User: How does a binder hold a surface that mixes greasy side chains with charges of both signs? The target is an EsaB/YukD family protein from unclassified Bacillota, and the starting binder is a nanobody, numbered sequentially along the chain.

Target sequence: MKACQNVIVTLTIGDEQLDVELPAFLPVAEVNARVLEMLRALYPQVYGSCTAIRLYDQGAPIAESRTLASCGIWDGASLQGRAVLE

Starting nanobody: QVQLVESGGGLVQAGGSLRLSCAVSGRTSGIVMMGWFRQAPGKEREFVAGIRLRDGKTYVADSAKGRFTISRDNAKNSVYLQMDSLKPEDTALYYCAAGLIFLGSLMGNERMYDYWGQGTQVTVSS

Model: It has to bury grease and pair charges at once. The target offers M1, L22, L26, V35, M38 and L42 as greasy surface, with acidic E21, E37 and D75 and basic R34 among them. In the starting model, the binder's CDR2 arginines R52 and R54 face the target's E21 and D75, its CDR3 residue D114 pairs with the target's R34, and CDR3 residues I101, L103 and L106 cover the greasy part. Everything here is computed: the poses are models, and each change in binding is read from how a structure prediction model rates that variant's interface, not from an experiment.

User: If you have time, could you check whether G30V/V32L/L53I/R111K gives the target a stronger partner than the baseline? That is two substitutions in CDR1, one in CDR2 and one in CDR3.

Model: No, the prediction is an equivalent partner, so the baseline stays. V30 now rests on the target's L26, and L32 keeps V32's contacts with N6 and E21 while adding L22 and P23. Against that, I53 loses L53's hold on the target's M1, and K111 gives up R111's salt bridge with E37, leaving a backbone hydrogen bond to R34. The added greasy contact may offset those losses, but the mutant can't separate the four.

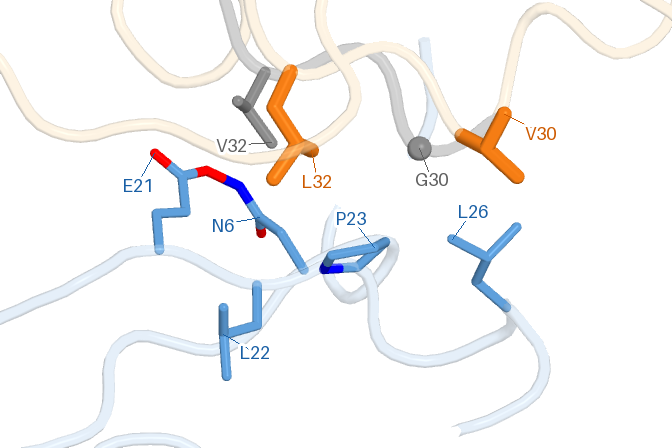
Close-up of G30V and V32L near the target's N6, E21, L22, P23 and L26, with the old side chains gray, the new ones orange and the target blue. Throughout, dashed lines are the polar contacts of just the one model drawn; only those that persist from model to model count as bonds in the text.

User: Does R27K/M34K/L53F/N109Q reduce the binder's affinity for the target? The first two are in CDR1, the others in CDR2 and CDR3.

Model: Yes, predicted affinity seems to decrease, so the baseline stays. M34 sat against the target's M1, and K34 has no steady contact; a charged side chain is a poor swap for a greasy one beside methionine. F53 moves from M1 to the target's K2. R27 and N109 had only slight contacts, which their replacements lose. M34K is a plausible culprit, but nothing here isolates it.

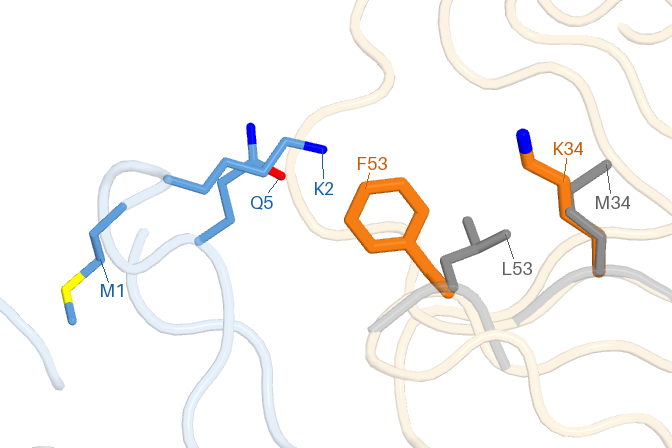
Close-up of M34K and L53F, with the target's M1, K2 and Q5.

User: Assess whether G30S/I31L/R52F/E110P damages binding to the target. It changes two CDR1 residues, one in CDR2 and one in CDR3.

Model: It does; binding is predicted to suffer badly, and the baseline stays. The model no longer settles on a reliable placement for this mutant, so its new contacts can't be read. In the baseline, G30 and I31 touch the target only lightly and E110 not steadily at all, while R52 forms a salt bridge with the target's E21. R52F removes that positive charge, which may matter most, though the four changes came together.

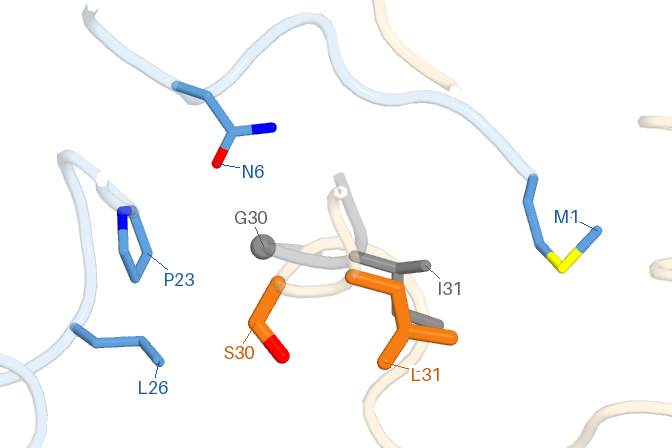
Close-up of G30S and I31L, with the target's M1, N6, P23 and L26.

User: Does L100G, in CDR3, impair binding of this binder to the target?

Model: No; binding is predicted to be left about intact, and the baseline keeps L100. The leucine lies against the target's R34, whereas G100, with no side chain, only brushes E21, P23 and R34. Nearby, the binder's M112 picks up the target's E37. Leucine's contact here seems to contribute little on its own.

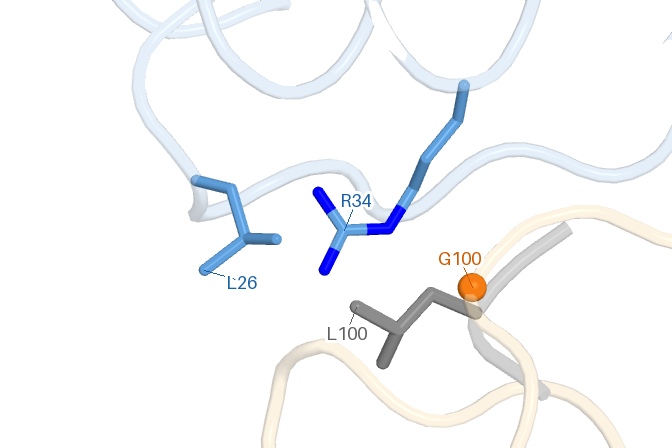
Close-up of L100G, with the target's L26 and R34.

User: How's binding affected by M33K, in CDR1?

Model: Positively, according to the prediction, so K33 joins the baseline. The contacts don't explain why: neither M33 nor K33 has a steady partner on the target. The one recorded gain is elsewhere, where the binder's I101 now reaches the target's V20. A lysine is at least at ease in water, where an exposed methionine is not.

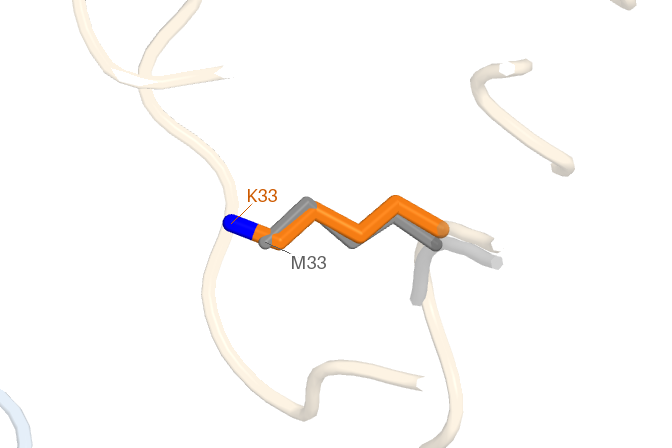
Close-up of M33K, where no target residue is close enough to be drawn.

User: With K33 in place, would L100Q give the target a stronger partner than the baseline?

Model: No, a weaker one is predicted, and L100 stays. Q100 replaces the leucine's contact with the target's R34 by glancing touches on E21, P23, L26 and R34. Meanwhile the binder's R54 loses its salt bridge with the target's E21 and its hydrogen bond to N6's backbone, bonding to N6's side chain instead. Since glycine was tolerated here, losing the leucine can't be the whole story; the weakened R54 pairing may be part of it.

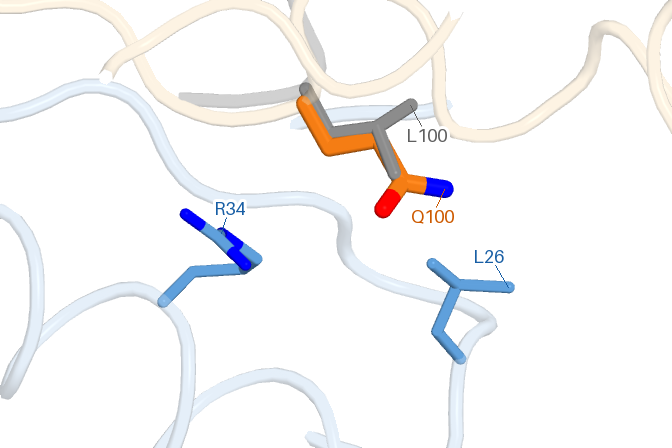
Close-up of L100Q, with the target's L26 and R34.

User: Does I101L, next door in CDR3, reduce the binder's affinity for the target?

Model: No, predicted affinity seems steady, and the baseline keeps I101. L101 holds on to the target's L22, R34, V35 and M38 and gives up only V20. The binder's R54 gains a contact with the target's A3, and its L100 gains one with L26. Isoleucine and leucine are equally greasy and nearly the same size, so a close match is unsurprising.

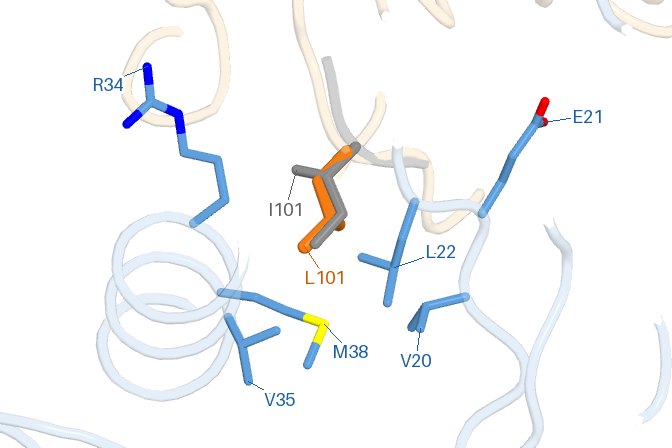
Close-up of I101L, with the target's V20, E21, L22, R34, V35 and M38.

User: Assess whether L100W damages binding to the target.

Model: It does; binding is predicted to suffer badly, so L100 stays. Yet W100 touches more than the leucine did, meeting the target's P23, L26 and E30 as well as R34. More contact is not better binding here. The likely problem is bulk: glycine fits at this position, while a large double ring may force its neighbors into a poorer arrangement.

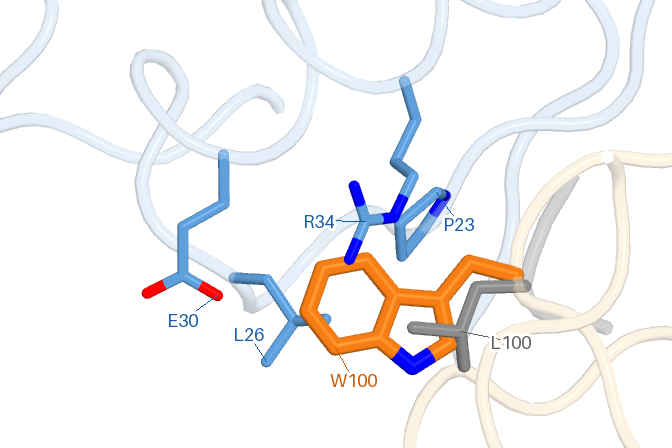
Close-up of L100W, with the target's P23, L26, E30 and R34.

User: Does V32Y, in CDR1, impair binding of this binder to the target?

Model: Yes, binding is predicted to be severely impaired, and V32 stays. The valine rests on the target's N6 and E21. With Y32 the model finds no dependable placement, so there are no new contacts to interpret. Tyrosine's large ring may simply be too big here; the smaller L32 was at least tolerated within the first mutant.

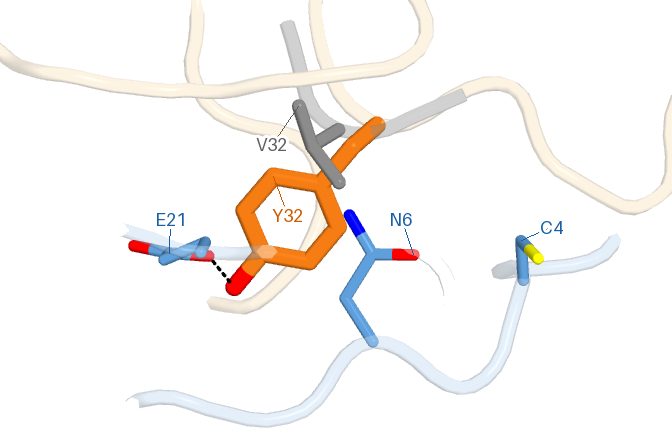
Close-up of V32Y, with the target's C4, N6 and E21.

User: How's binding affected by V32S at the same position?

Model: Positively, by the prediction, and S32 joins K33 in the baseline. The serine keeps the contact with the target's E21 and drops the one with N6. A small polar side chain plausibly suits a spot beside a charged glutamate better than a greasy one. Other contacts rearrange: the binder's F102 now lies against E21 and L100 moves from R34 to L26, while I101 lets go of V20 and M38.

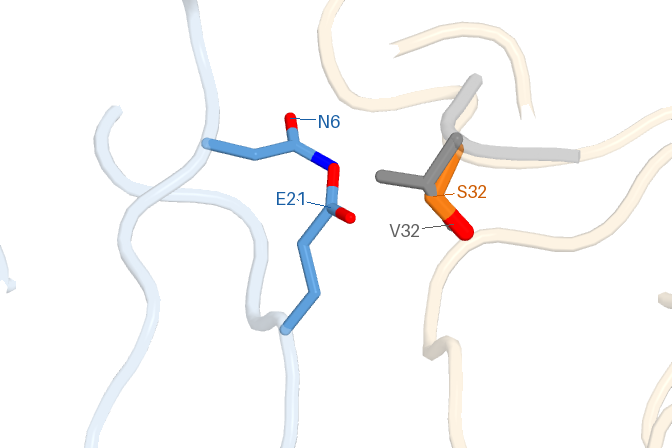
Close-up of V32S, with the target's N6 and E21.

User: Could you check whether I31L, also in CDR1, makes a stronger partner than this new baseline?

Model: No, an equivalent one is predicted, so the baseline keeps I31. Both side chains merely graze the target's N6. The binder's S29 loses a hydrogen bond to the target's Q5, without a visible cost overall. Swapping one greasy side chain for another of like size where contact is so light should change little.

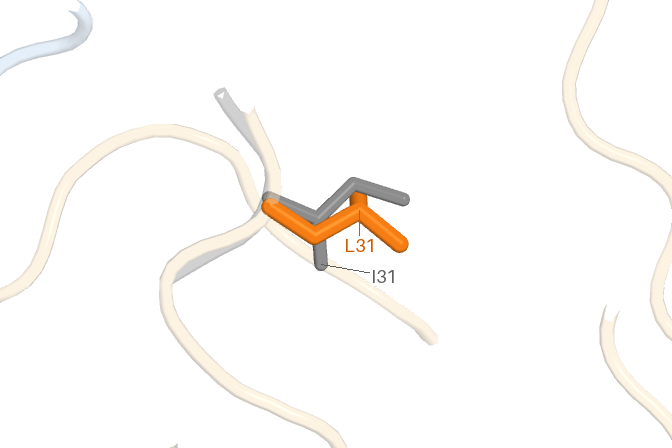
Close-up of I31L, where no target residue is close enough to be drawn.

User: Does G30S/I31L/I101L/G104K reduce the binder's affinity for the target? Two of these are in CDR1 and two in CDR3.

Model: No, predicted affinity seems to increase, and all four substitutions enter the baseline. S30 trades G30's backbone hydrogen bond with the target's N6 for contact with L26. L101 covers V20, L22, R34, V35 and M38, where I101 had only L22, R34 and V35. L31 still just grazes N6, and K104, like G104, has no steady partner. Beyond these sites, the binder's framework residue N74 now holds the target's M1. The wider reach of L101 may help, but I31L and I101L each looked neutral alone, so the gain belongs to the set.

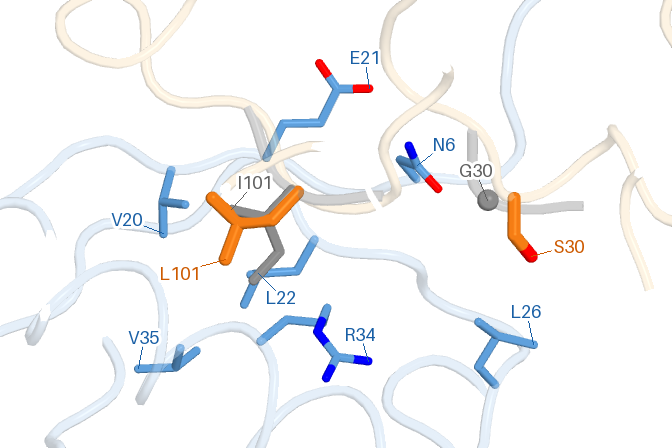
Close-up of G30S and I101L, with the target's N6, V20, E21, L22, L26, R34 and V35.

User: Assess whether L53W/L103H/S105L/N109L damages binding to the target. The first is in CDR2, the rest in CDR3.

Model: It does; binding is predicted to suffer badly, and the baseline stays. The whole binder shifts in the model. W53 loses the target's M1, and so do the binder's V24 and M34. H103 loses L103's contacts with M38 and L42, while L105 gains a firmer one with L42 and L109 only skims D19. Putting a polar histidine where leucine met greasy residues is a reasonable suspect, but the shift and the four changes can't be untangled.

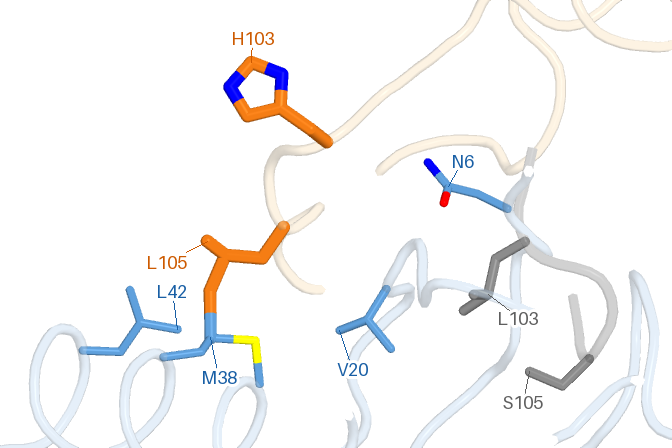
Close-up of L103H and S105L, the old binder laid onto the new pose, with the target's N6, V20, M38 and L42.

User: Does L103F on its own impair binding of this binder to the target?

Model: No; binding is predicted to be left about intact, and L103 stays. F103 keeps the target's M38 and L42 and adds L18 and D19, while the binder's M112 gains E37. A greasy ring evidently can stand in for leucine in the model, but the extra contacts bring no predicted gain.

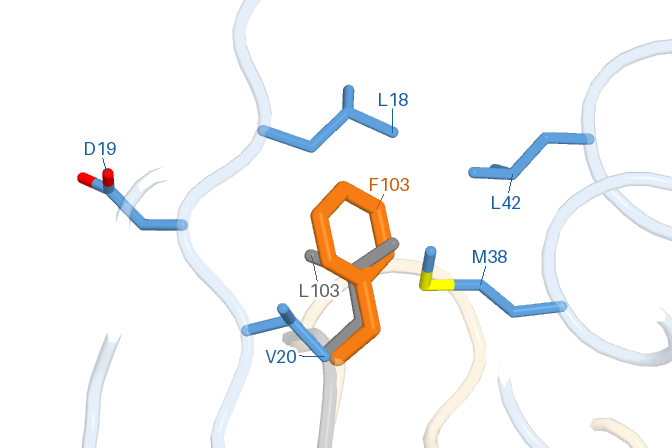
Close-up of L103F, with the target's L18, D19, V20, M38 and L42.

User: How's binding affected by L53E/L101I/F102G/N109P, one substitution in CDR2 and three in CDR3?

Model: Negatively, and by a large margin in the prediction, so the baseline stays. E53 only grazes the target's M1, which the binder's V24 and M34 also lose. I101 drops V20 and V35. G102 keeps F102's backbone pairing with E21 but not its side-chain contact, and P109 touches A41 as lightly as N109 did. The binder's R52 also loses its salt bridge with E21. An acidic E53 suits neither greasy M1 nor a nearby acidic patch, though the blame can't be assigned to it alone.

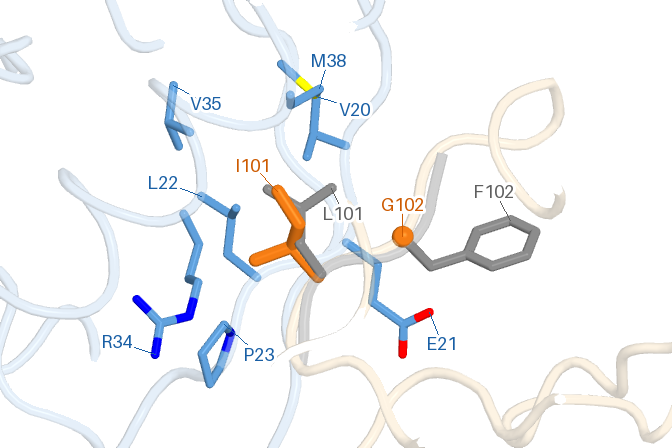
Close-up of L101I and F102G, with the target's V20, E21, L22, P23, R34, V35 and M38.

User: Would S32G/R52T/L101I/F102A, spread over all three CDRs, give a stronger partner than the baseline?

Model: No, a much weaker one is predicted, and the baseline stays. T52 cannot replace R52's salt bridge with the target's E21, and the binder's D55 now sits near that same glutamate, like charge beside like. G32 merely skims C4, N6 and E21. I101 loses V20 and M38, while A102 keeps both the backbone pairing and the contact with E21. Losing the positive charge at 52 is the likeliest harm, but it isn't isolated.

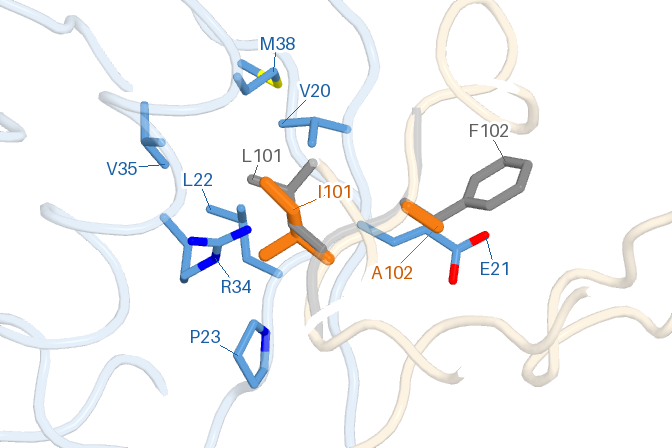
Close-up of L101I and F102A, with the target's V20, E21, L22, P23, R34, V35 and M38.

User: Does L101Y, alone in CDR3, reduce the binder's affinity for the target?

Model: Yes, predicted affinity seems to fall sharply, so L101 stays. Y101 keeps the target's L22, R34 and M38 and gains P23, but loses V20 and V35. Its neighbors suffer too: L100 lets go of L26 and R34, and S30 lets go of L26. Tyrosine's larger, partly polar ring is probably a poor fit among these greasy residues.

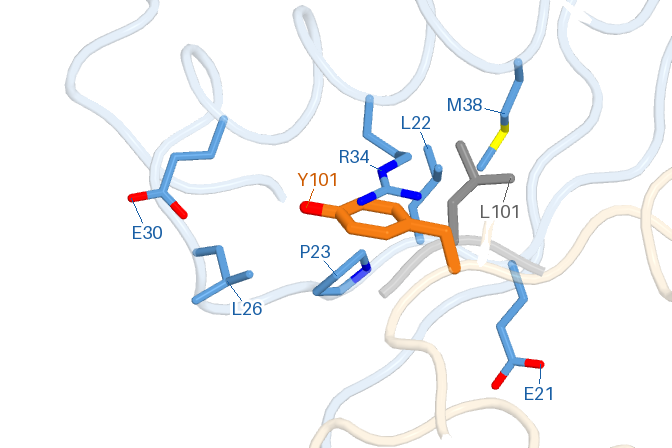
Close-up of L101Y, with the target's E21, L22, P23, L26, E30, R34 and M38.

User: Assess whether L53F, alone in CDR2, damages binding to the target.

Model: It doesn't; binding is predicted to be about stable, and the baseline keeps L53. F53 touches the target's M1 more lightly than the leucine, the binder's V24 and M34 lose M1, and N74 loses its backbone pairing with it. The binder's R111 gains A41. Contact with M1, at the chain's end, seems to carry less weight than its many partners suggest.

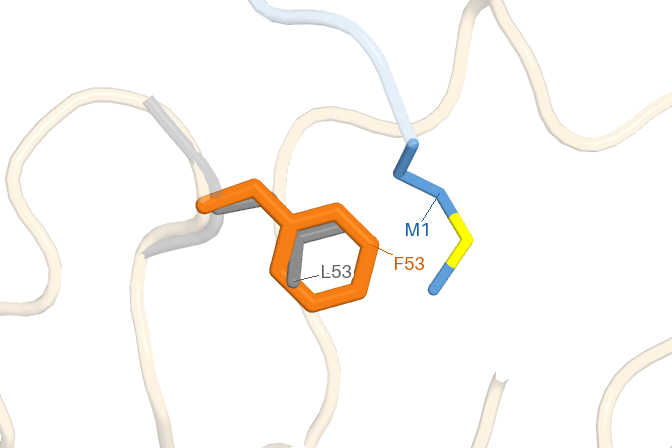
Close-up of L53F, with the target's M1.

User: Does L53S/R54E/L100E/D114R impair binding of this binder to the target? Two are in CDR2 and two in CDR3.

Model: Yes, binding is predicted to be severely impaired, and the baseline stays. The model gives no trustworthy placement, so only the old contacts can be discussed. R54 forms a salt bridge with the target's D75 and lies against E21, and D114 pairs with R34. R54E and D114R reverse both charges, setting like against like, which probably does much of the damage. L53S and L100E also remove greasy contacts with M1 and L26, and their shares are unknown.

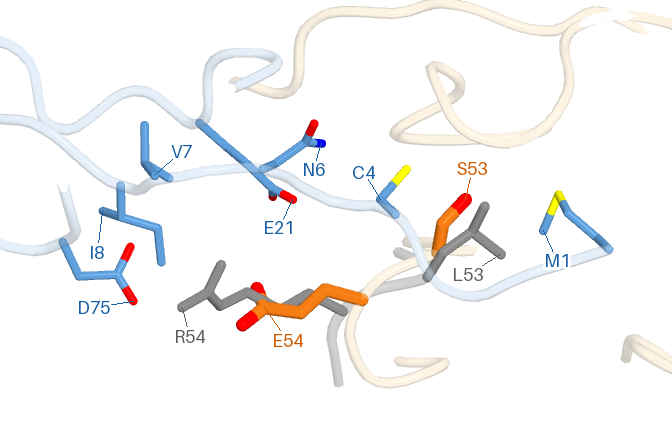
Close-up of L53S and R54E, with the target's M1, C4, N6, V7, I8, E21 and D75.

User: Which design stands as the overall best, then?

Model: The baseline carrying G30S/I31L/V32S/M33K/I101L/G104K, predicted to bind far better than the starting nanobody.

Best design: QVQLVESGGGLVQAGGSLRLSCAVSGRTSSLSKMGWFRQAPGKEREFVAGIRLRDGKTYVADSAKGRFTISRDNAKNSVYLQMDSLKPEDTALYYCAAGLLFLKSLMGNERMYDYWGQGTQVTVSS

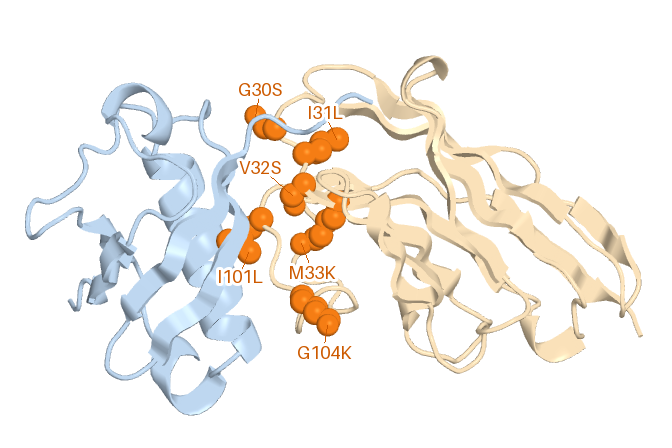
The whole final complex, target pale blue and binder pale orange, with the side chains that differ from the start as orange spheres.

User: What does this target want from a binder?

Model: The predictions favor charges that answer the target's own. Keep arginines at 52 and 54, facing E21 and D75, and an aspartate at 114, facing R34; every mutant that removes or reverses one of these is predicted far worse, though always alongside other changes. R111's salt bridge with E37 looks less critical, since a mutant with K111 held level.

Among the greasy residues, position 101 wants leucine or isoleucine to cover L22, R34 and V35, and not tyrosine. Position 103 accepts leucine or phenylalanine against M38 and L42; histidine is doubtful, seen only in a poor combination. Position 100 tolerates leucine or even glycine, but not glutamine or tryptophan. Position 32, beside E21, favors small serine and rejects tyrosine. Position 53 takes leucine or phenylalanine near M1, where an acidic residue looks risky but was never tested alone.

K33 is favored for reasons the contacts don't show. And the tryptophan at 100 is the caution to remember: touching more of the target is not the same as fitting it.